# Fitting a Minibinder to a GrpB Family Protein

The surface this binder covers runs from a few strands and acidic loops, across a helical face rich in nonpolar side chains, to the target's last helix. The target is a GrpB family protein from Bacillota, and the binder is a 64-residue chain with two helices.

Target sequence: MRVIVTEYQPAWVEQFEEEAQALKQILKENCLKVEHIGSTSVPNLAAKPIIDFLVIVEEIEKVDLLQWEFERIGYEYMGEFGLSGRRYLRKGPIKRTHHVHIYQFDNTQEILRHLAFRNYLRENPAIATTYGTLKKQLAQAHPDSIDKYMDGKDAFIKKIEKEALKKYWEK

Starting binder sequence: MLAFLTEKQWREFFEFFRKFFQILLRRAKKAGDPEALLRIKRRAAEASREFIELFTADVKRILQ

Computed backbone of the complex, before any changes:
């Protein structure tokens, strides 16, 4: 799969909103909230054009009863996919377009992990710009290796976490 | 990842989760389902303890 990073597109917000409505219609009252997460949720952040969704539900096991409904609108139903208590959906088997992460409302660690990252970048535009530049450089350096692209991103995220700890305490 | 949250952000996330418990408690009360009400109260207590533990762990890491 080729790694493509583009400049921020305001249309990503509209794409999120449209698909969020489709997800809510399937999940009905079990759905408590759908949040836009990941790099496409951060204004002016260069990103792969893949919309990430955080879906918070009352009862995670009820999501399994809806597998056909998600598949009918083009999702692959991946189950936990390596994270106990998650339900993971992805759309676009050749050209990925959507990732959906579904958690029960009381899975506080996983929900916070997604939202804290997003909120930090939204509140720190200079860091978001630096991250976007790095992603473009990684995509250019590793256009055919998603693994090397991901490894470079992970190193940066660990670095900014360490820097944020120091800055937080110095205030 | 949680280590970079400010005190204001921790309060905002606490309120974010509290709203879900309030919604679910209201639903259980309207349905007249005392067993569901008790389960949701127990889940809320567990989640509150976990949330406090996450925040405390972040403070300890900063001091090191």
């Amino acid at each position: 799969m080729r790694v493509i990073v583009t400049e921020y597109q305001p249309a990503w917000v509209e794409q999120f909103e449209e698909e969020a409505q489709a997800l809510k219609q399937i999940l009905k009252e079990n759905c408590l909230k759908v949040e836009h997460i990941g790099s496409t949720s951060v204004p002016n952040l260069a990103a792969k054009p893949i919309i990430d969704f955080l879906v918070i539900v009352e009862e995670i096991e009820k999501v399994d009863l809806l597998q056909w409904e998600f598949e009918r609108i083009g999702y692959e139903y991946m189950g936990e996919f390596g994270l106990s208590g998650r339900r993971y959906l992805r759309k676009g088997p050749i050209k990925r377009t959507h990732h959906v992460h579904i958690y029960q409302f009381d899975n506080t660690q996983e929900i916070l992990r997604h939202l804290a990252f997003r909120n930090y970048l939204r509140e720190n535009p200079a860091i978001a710009t630096t991250y976007g530049t790095l992603k473009k450089q990684l995509a250019q350096a590793h256009p055919d290796s998603i693994d090397k692209y991901m490894d470079g991103k992970d190193a940066f995220i660990k670095k900014i976490e360490k820097e944020a700890l120091k800055k937080y305490w110095e205030k | 990842m949680l280590a970079f949250l400010t005190e204001k952000q921790w309060r905002e996330f606490f309120e974010f989760f509290r709203k879900f418990f309030q919604i679910l408690l209201r639903r259980a009360k309207k349905a007249g389902d005392p067993e569901a009400l008790l389960r949701i109260k127990r889940r809320a207590a567990e989640a509150s303890r976990e949330f406090i533990e996450l925040f405390t762990a972040d403070v300890k890491r900063i001091l090191q």

All structures here are models, and every verdict on binding is a prediction drawn from scoring a modeled interface, not a measurement. A script chooses the mutations, always in the binder, and applies them to the best design so far, called the incumbent.

## The acidic edge, the last helix and the central face

Design 1 changes alanine 36 to arginine, at a spot in the binder's second helix with no steady target contact. It outperforms the starting design in silico by a wide margin and becomes the incumbent. Arg36 forms a salt bridge with target Glu58, which binder Arg27 gives up, while binder Arg39 pairs with target Glu59. A long, positive side chain probably suits this acidic loop.

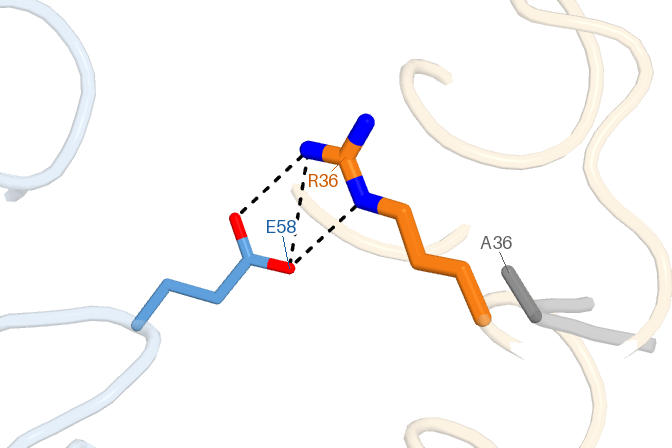
Alanine 36 to arginine beside target Glu58, with the old side chain gray, the new one orange and the target's residues blue. Here and below, any dashes link polar atoms that lie close in one sampled model; the discussion ignores those that don't recur across predictions.

Design 2 changes arginine 61 to leucine near the binder's C-terminus, where the arginine only grazes target Leu165. Predicted binding is weaker, so the incumbent stays. The leucine does pack against Leu165, and that added contact leaves the loss in this background unexplained.

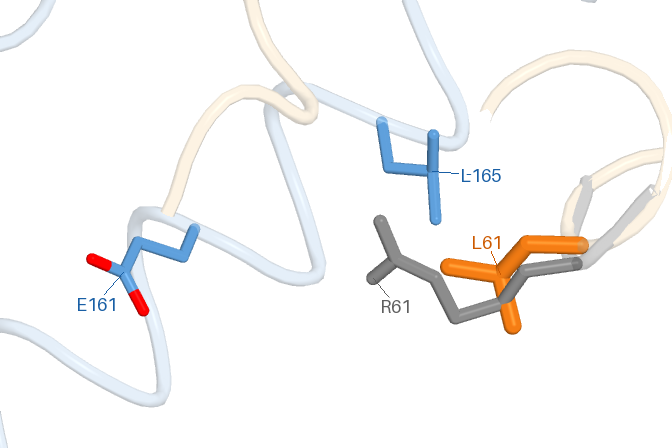
Arginine 61 to leucine, with target Glu161 and Leu165.

In design 3, phenylalanine 17 to isoleucine replaces a ring in the first helix that rests on target Thr108 and Ile111. The result is far inferior by the score. Isoleucine reaches the same residues, but binder Phe13 loses target Ala116, and other contacts slip. A smaller, branched side chain may fill this space less well than a flat ring.

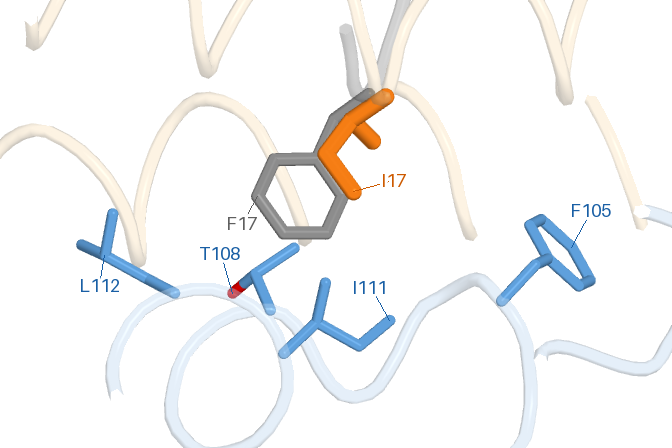
Phenylalanine 17 to isoleucine among target Phe105, Thr108, Ile111 and Leu112.

Design 4 changes arginine 36 to glutamine, at the salt bridge with target Glu58. It is predicted to bind much more weakly and is dropped. Glutamine hydrogen-bonds to Glu58, and binder Arg27 resumes its salt bridge there. With alanine and glutamine both trailing arginine, the position seems to need charge or reach beyond what a neutral amide offers.

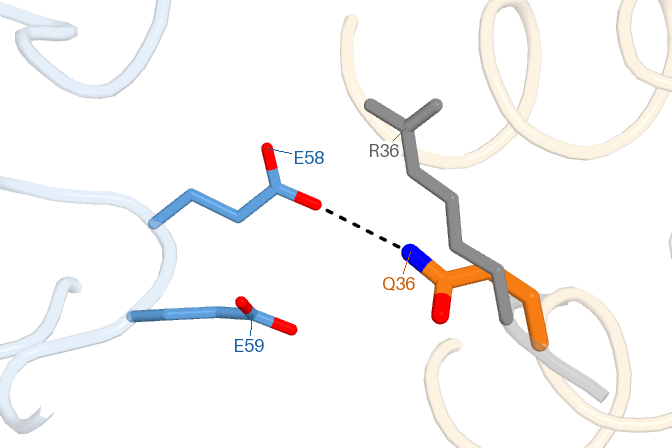
Arginine 36 to glutamine near target Glu58 and Glu59.

## Around target Asp106 and Ala116

Design 5 changes arginine 43 to methionine. This second-helix arginine lies against target Asp106 and forms a salt bridge with it. The mutation is computed to be highly unfavorable and is not kept. The model cannot place the binder reliably, so there are no new contacts to read. Losing a polar partner for the aspartate is a plausible cause.

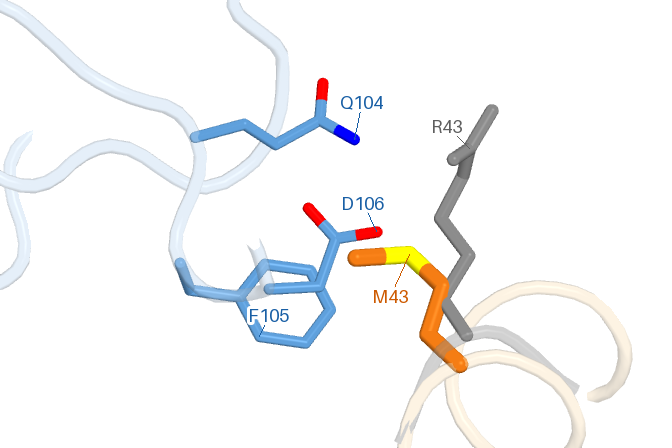
Arginine 43 to methionine, overlaid on the earlier design's pose, with target Gln104, Phe105 and Asp106.

Design 6 combines arginine 43 to tyrosine, again opposite target Asp106, with leucine 54 to glutamine, where the leucine leans on target Gln109. It underperforms badly in silico, leaving the incumbent in place. Tyrosine packs on target Phe105 and Asp106 without the salt bridge, and the glutamine scarcely reaches Gln109. Either loss could be responsible.

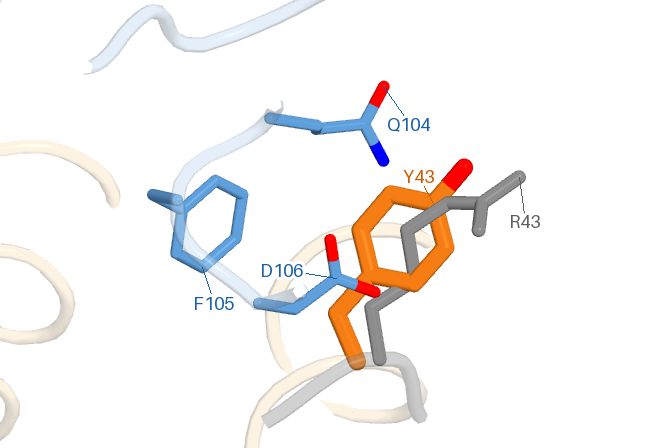
Arginine 43 to tyrosine beside target Gln104, Phe105 and Asp106.

Design 7 pairs leucine 5 to phenylalanine with alanine 47 to leucine. The old residues touch target Ala116 and Asp106, respectively. Predicted binding is much weaker, and both mutations are discarded. Phe5 still meets Ala116, but Leu47 only brushes target Thr108, the binder shifts, and its Leu2 and Phe4 lose contacts. Extra bulk at one or both sites may push the surfaces out of register.

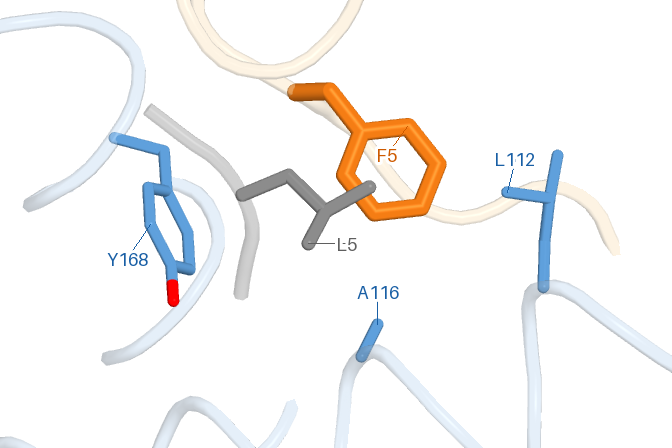
Leucine 5 to phenylalanine, with target Leu112, Ala116 and Tyr168.

Design 8 changes leucine 5 to isoleucine, in the N-terminal loop over target Ala116, and glutamate 46 to lysine, where there is no steady contact. It is superior by the score and becomes the incumbent. Ile5 keeps Ala116, and Lys46 finds no steady partner, but binder Ala47 gains a backbone hydrogen bond with target Thr108, and binder Phe51 packs there too. Reversing a negative charge near an acidic surface may help, though the mutations are not tested separately.

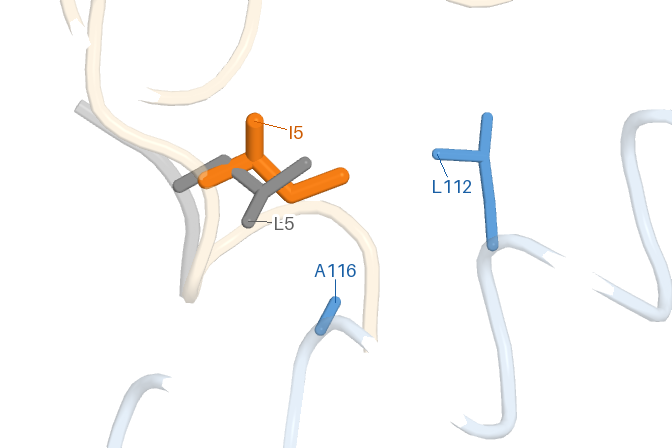
Leucine 5 to isoleucine near target Leu112 and Ala116.

## The aromatic core

Design 9 makes the mutations phenylalanine 17 to glutamine and phenylalanine 51 to glutamate. Both rings sit on target Thr108 and Leu112, and Phe17 also touches target Ile111. The design is predicted to bind far more weakly and is set aside. No dependable pose emerges. Polar groups, especially charged ones, are costly to bury against nonpolar side chains, which may explain the result.

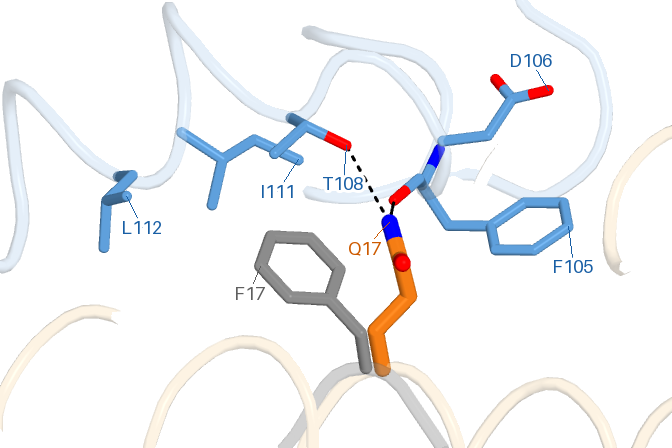
Phenylalanine 17 to glutamine, with target Phe105, Asp106, Thr108, Ile111 and Leu112.

Design 10 joins phenylalanine 16 to methionine with isoleucine 40 to alanine. The ring covers target Ile56 and Leu115, while the isoleucine lightly touches target Glu58 and Phe105. This pair is computed to be strongly unfavorable, so the incumbent holds. Met16 keeps Leu115 but loses Ile56, and Ala40 has no steady target contact. The ring may be needed to span strand and helix, although trimming position 40 could also cost packing.

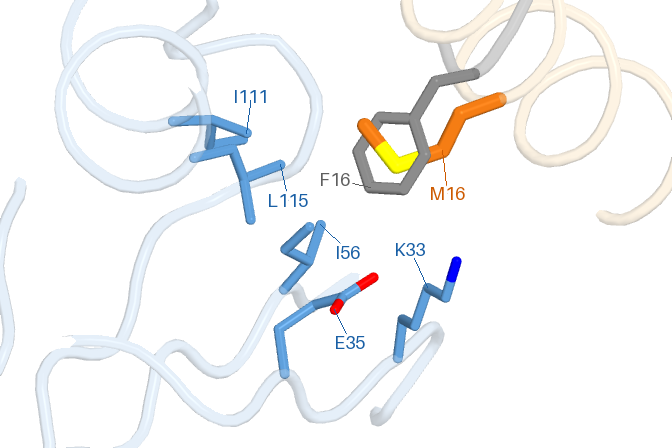
Phenylalanine 16 to methionine among target Lys33, Glu35, Ile56, Ile111 and Leu115.

## The binder's ends against the last helix

Design 11 changes phenylalanine 4 to leucine and aspartate 58 to tryptophan. The phenylalanine nestles among target Phe117, Tyr120, Ile160, Glu161 and Ala164, whereas the aspartate has no steady partner. The design outperforms the incumbent in silico and replaces it. Leu4 keeps these neighbors except Ala164, and Trp58 packs against target Tyr168. The new aromatic contact could contribute, but so could a better fit at position 4.

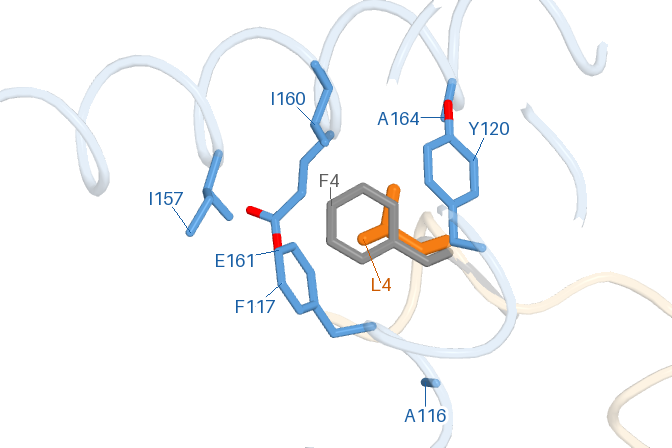
Phenylalanine 4 to leucine, with target Ala116, Phe117, Tyr120, Ile157, Ile160, Glu161 and Ala164.

Design 12 combines isoleucine 40 to valine, at the light contact with target Glu58 and Phe105, and arginine 61 to leucine, where the arginine now packs on target Leu165. It is predicted to bind more tightly, and both mutations carry forward. Val40 touches much as isoleucine did. Leu61 keeps Leu165 and adds a backbone hydrogen bond with target Trp169, which binder Gln64 now packs against in place of its Ile62 and Leu63. Because Leu61 alone was inferior by the score in design 2, the gain may depend on the valine or on mutations acquired since.

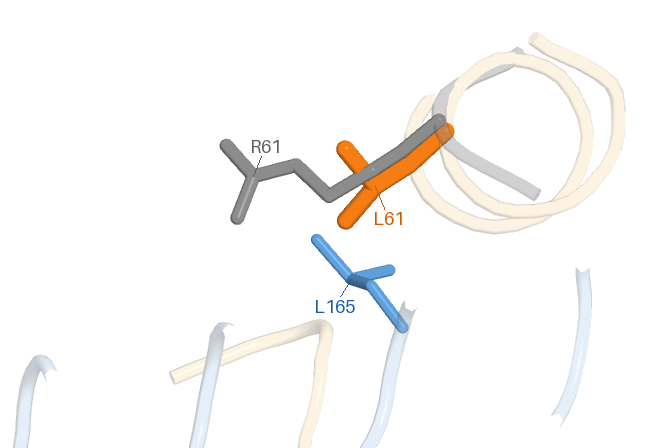
Arginine 61 to leucine beside target Leu165.

## The margins and the strand surface

Design 13 changes arginine 43 to histidine and glutamate 50 to aspartate. The arginine now lies on target Gln104, Phe105 and Asp106 without a salt bridge, and the glutamate skims target Asp106, Thr108 and Gln109. Predicted binding is about the same, so the incumbent stays. His43 packs on Phe105 and Asp106 and hydrogen-bonds to Gln104, while Asp50 remains peripheral. In this background, polar contact at position 43 may suffice without a full positive charge.

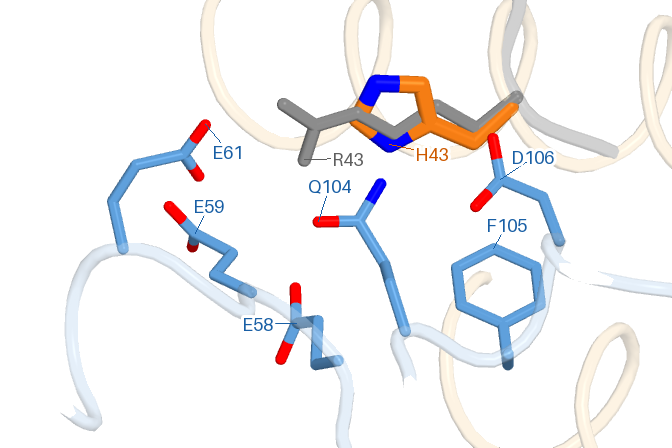
Arginine 43 to histidine, with target Glu58, Glu59, Glu61, Gln104, Phe105 and Asp106.

In design 14, lysine 19 to aspartate alters a residue with no steady contact, and leucine 24 to alanine alters one that packs on target Leu32, Glu58 and Phe105. The design is inferior by the score and is not retained. Asp19 has no steady partner either, and Ala24 only grazes Glu58. Lost nonpolar packing is a likely cause, though the added negative charge may also count.

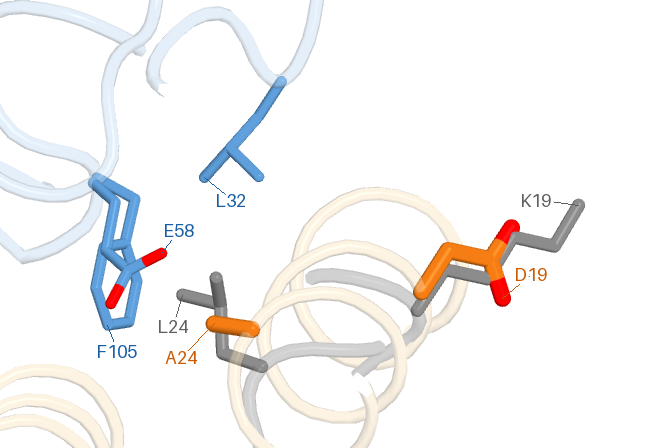
Leucine 24 to alanine and lysine 19 to aspartate, with target Leu32, Glu58 and Phe105.

Design 15 changes glutamate 7 to proline and lysine 8 to glutamate at the start of the first helix. The old residues just brush target Tyr168 and Glu123, respectively. The design performs on a par with the incumbent in silico and does not replace it. Pro7 stays near Tyr168, and Glu8 has no steady contact. Such marginal positions probably contribute little, and a helix's first turn often tolerates proline.

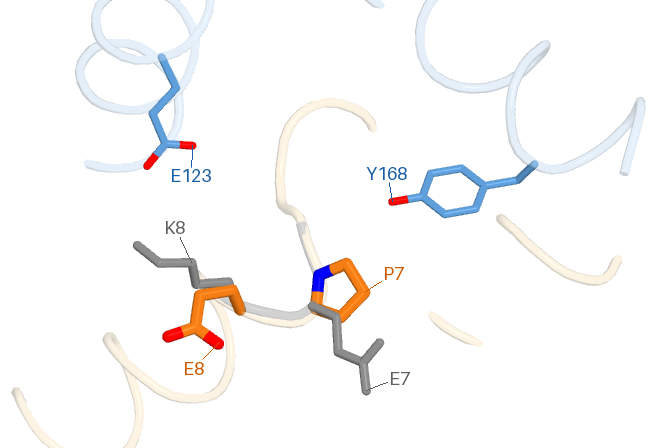
Glutamate 7 to proline and lysine 8 to glutamate, with target Glu123 and Tyr168.

Design 16 pairs methionine 1 to phenylalanine with isoleucine 62 to valine. The methionine packs on target Arg113 and Ala116, and the isoleucine on target Tyr168. They also make backbone hydrogen bonds with target Glu161 and Trp169, respectively. The pair is computed to be roughly neutral and is not adopted. Phe1 lies on target Gln109, Leu112 and Arg113, Val62 keeps Tyr168, and both hydrogen bonds give way to new ones elsewhere. Gains and losses seem to cancel.

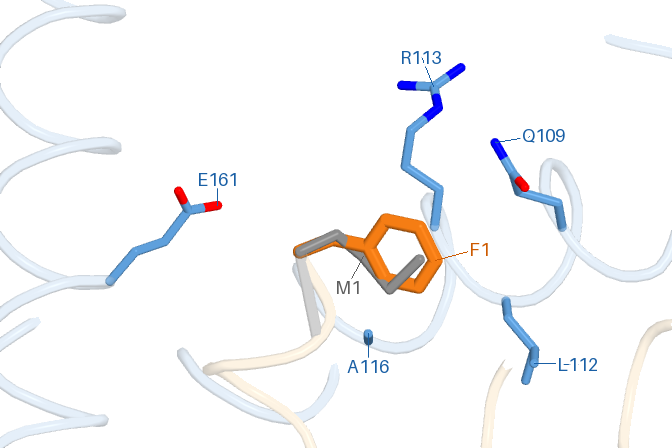
Methionine 1 to phenylalanine among target Gln109, Leu112, Arg113, Ala116 and Glu161.

Design 17 changes phenylalanine 16 to histidine, where the ring touches target Glu35, Ile56 and Leu115, and leucine 54 to alanine, opposite target Gln109. It underperforms in silico and is discarded. His16 holds no steady contact, and Ala54 barely reaches target Gln109 and Leu112. A smaller, polar ring probably suits this patch poorly, but the shortened leucine may share the blame.

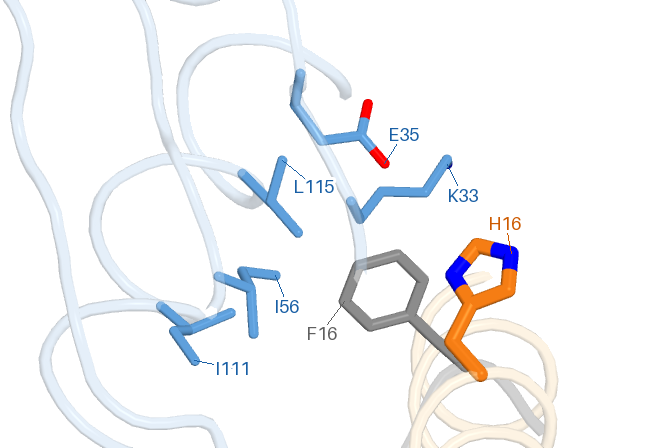
Phenylalanine 16 to histidine, with target Lys33, Glu35, Ile56, Ile111 and Leu115.

## The whole interface

Design 12 is the best overall, with a confidently modeled interface and far stronger predicted binding than the start. It carries Leu4, Ile5, Arg36, Val40, Lys46, Trp58 and Leu61. In its model, Lys46 forms a salt bridge with target Asp106, while Trp58 is no longer among the clear contacts.

Final binder sequence: MLALITEKQWREFFEFFRKFFQILLRRAKKAGDPERLLRVKRRAAKASREFIELFTAWVKLILQ

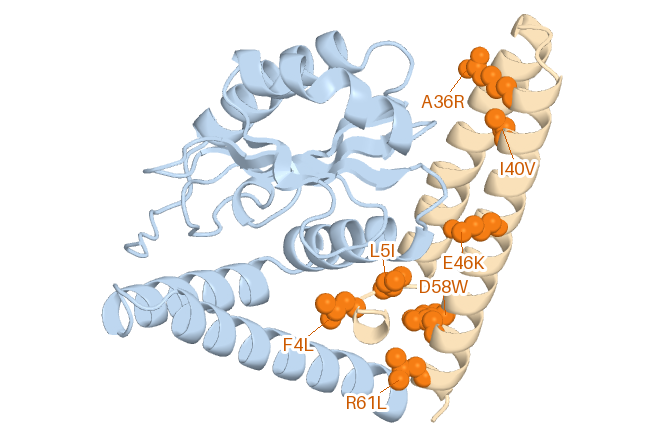
The final complex, with the target pale blue, the binder pale orange and side chains that differ from the start as orange spheres.

Against this target, the predictions favor a large nonpolar core. Binder Phe13, Phe16, Phe17, Phe20 and Leu24 cover target Leu32, Ile56, Phe105, Ile111, Leu112 and Leu115, while binder Phe51 and Leu54 meet target Thr108 and Gln109. The evidence is clearest for the ring at position 17, since the other core positions are changed only in pairs or not at all.

Beside that core, they favor positive side chains facing the acidic loops, above all binder Arg36 opposite target Glu58, with arginine or possibly histidine at binder position 43. At the binder's ends, medium-sized aliphatic residues at positions 4, 5 and 61 fit the best model, though the value of Leu61 depends on context.

The predictions argue against shrinking the core or making it polar, neutralizing position 36, placing methionine at 43, and enlarging positions 5 and 47 together. Binder positions 1, 7, 8, 50 and 62 appear to leave more room for choice.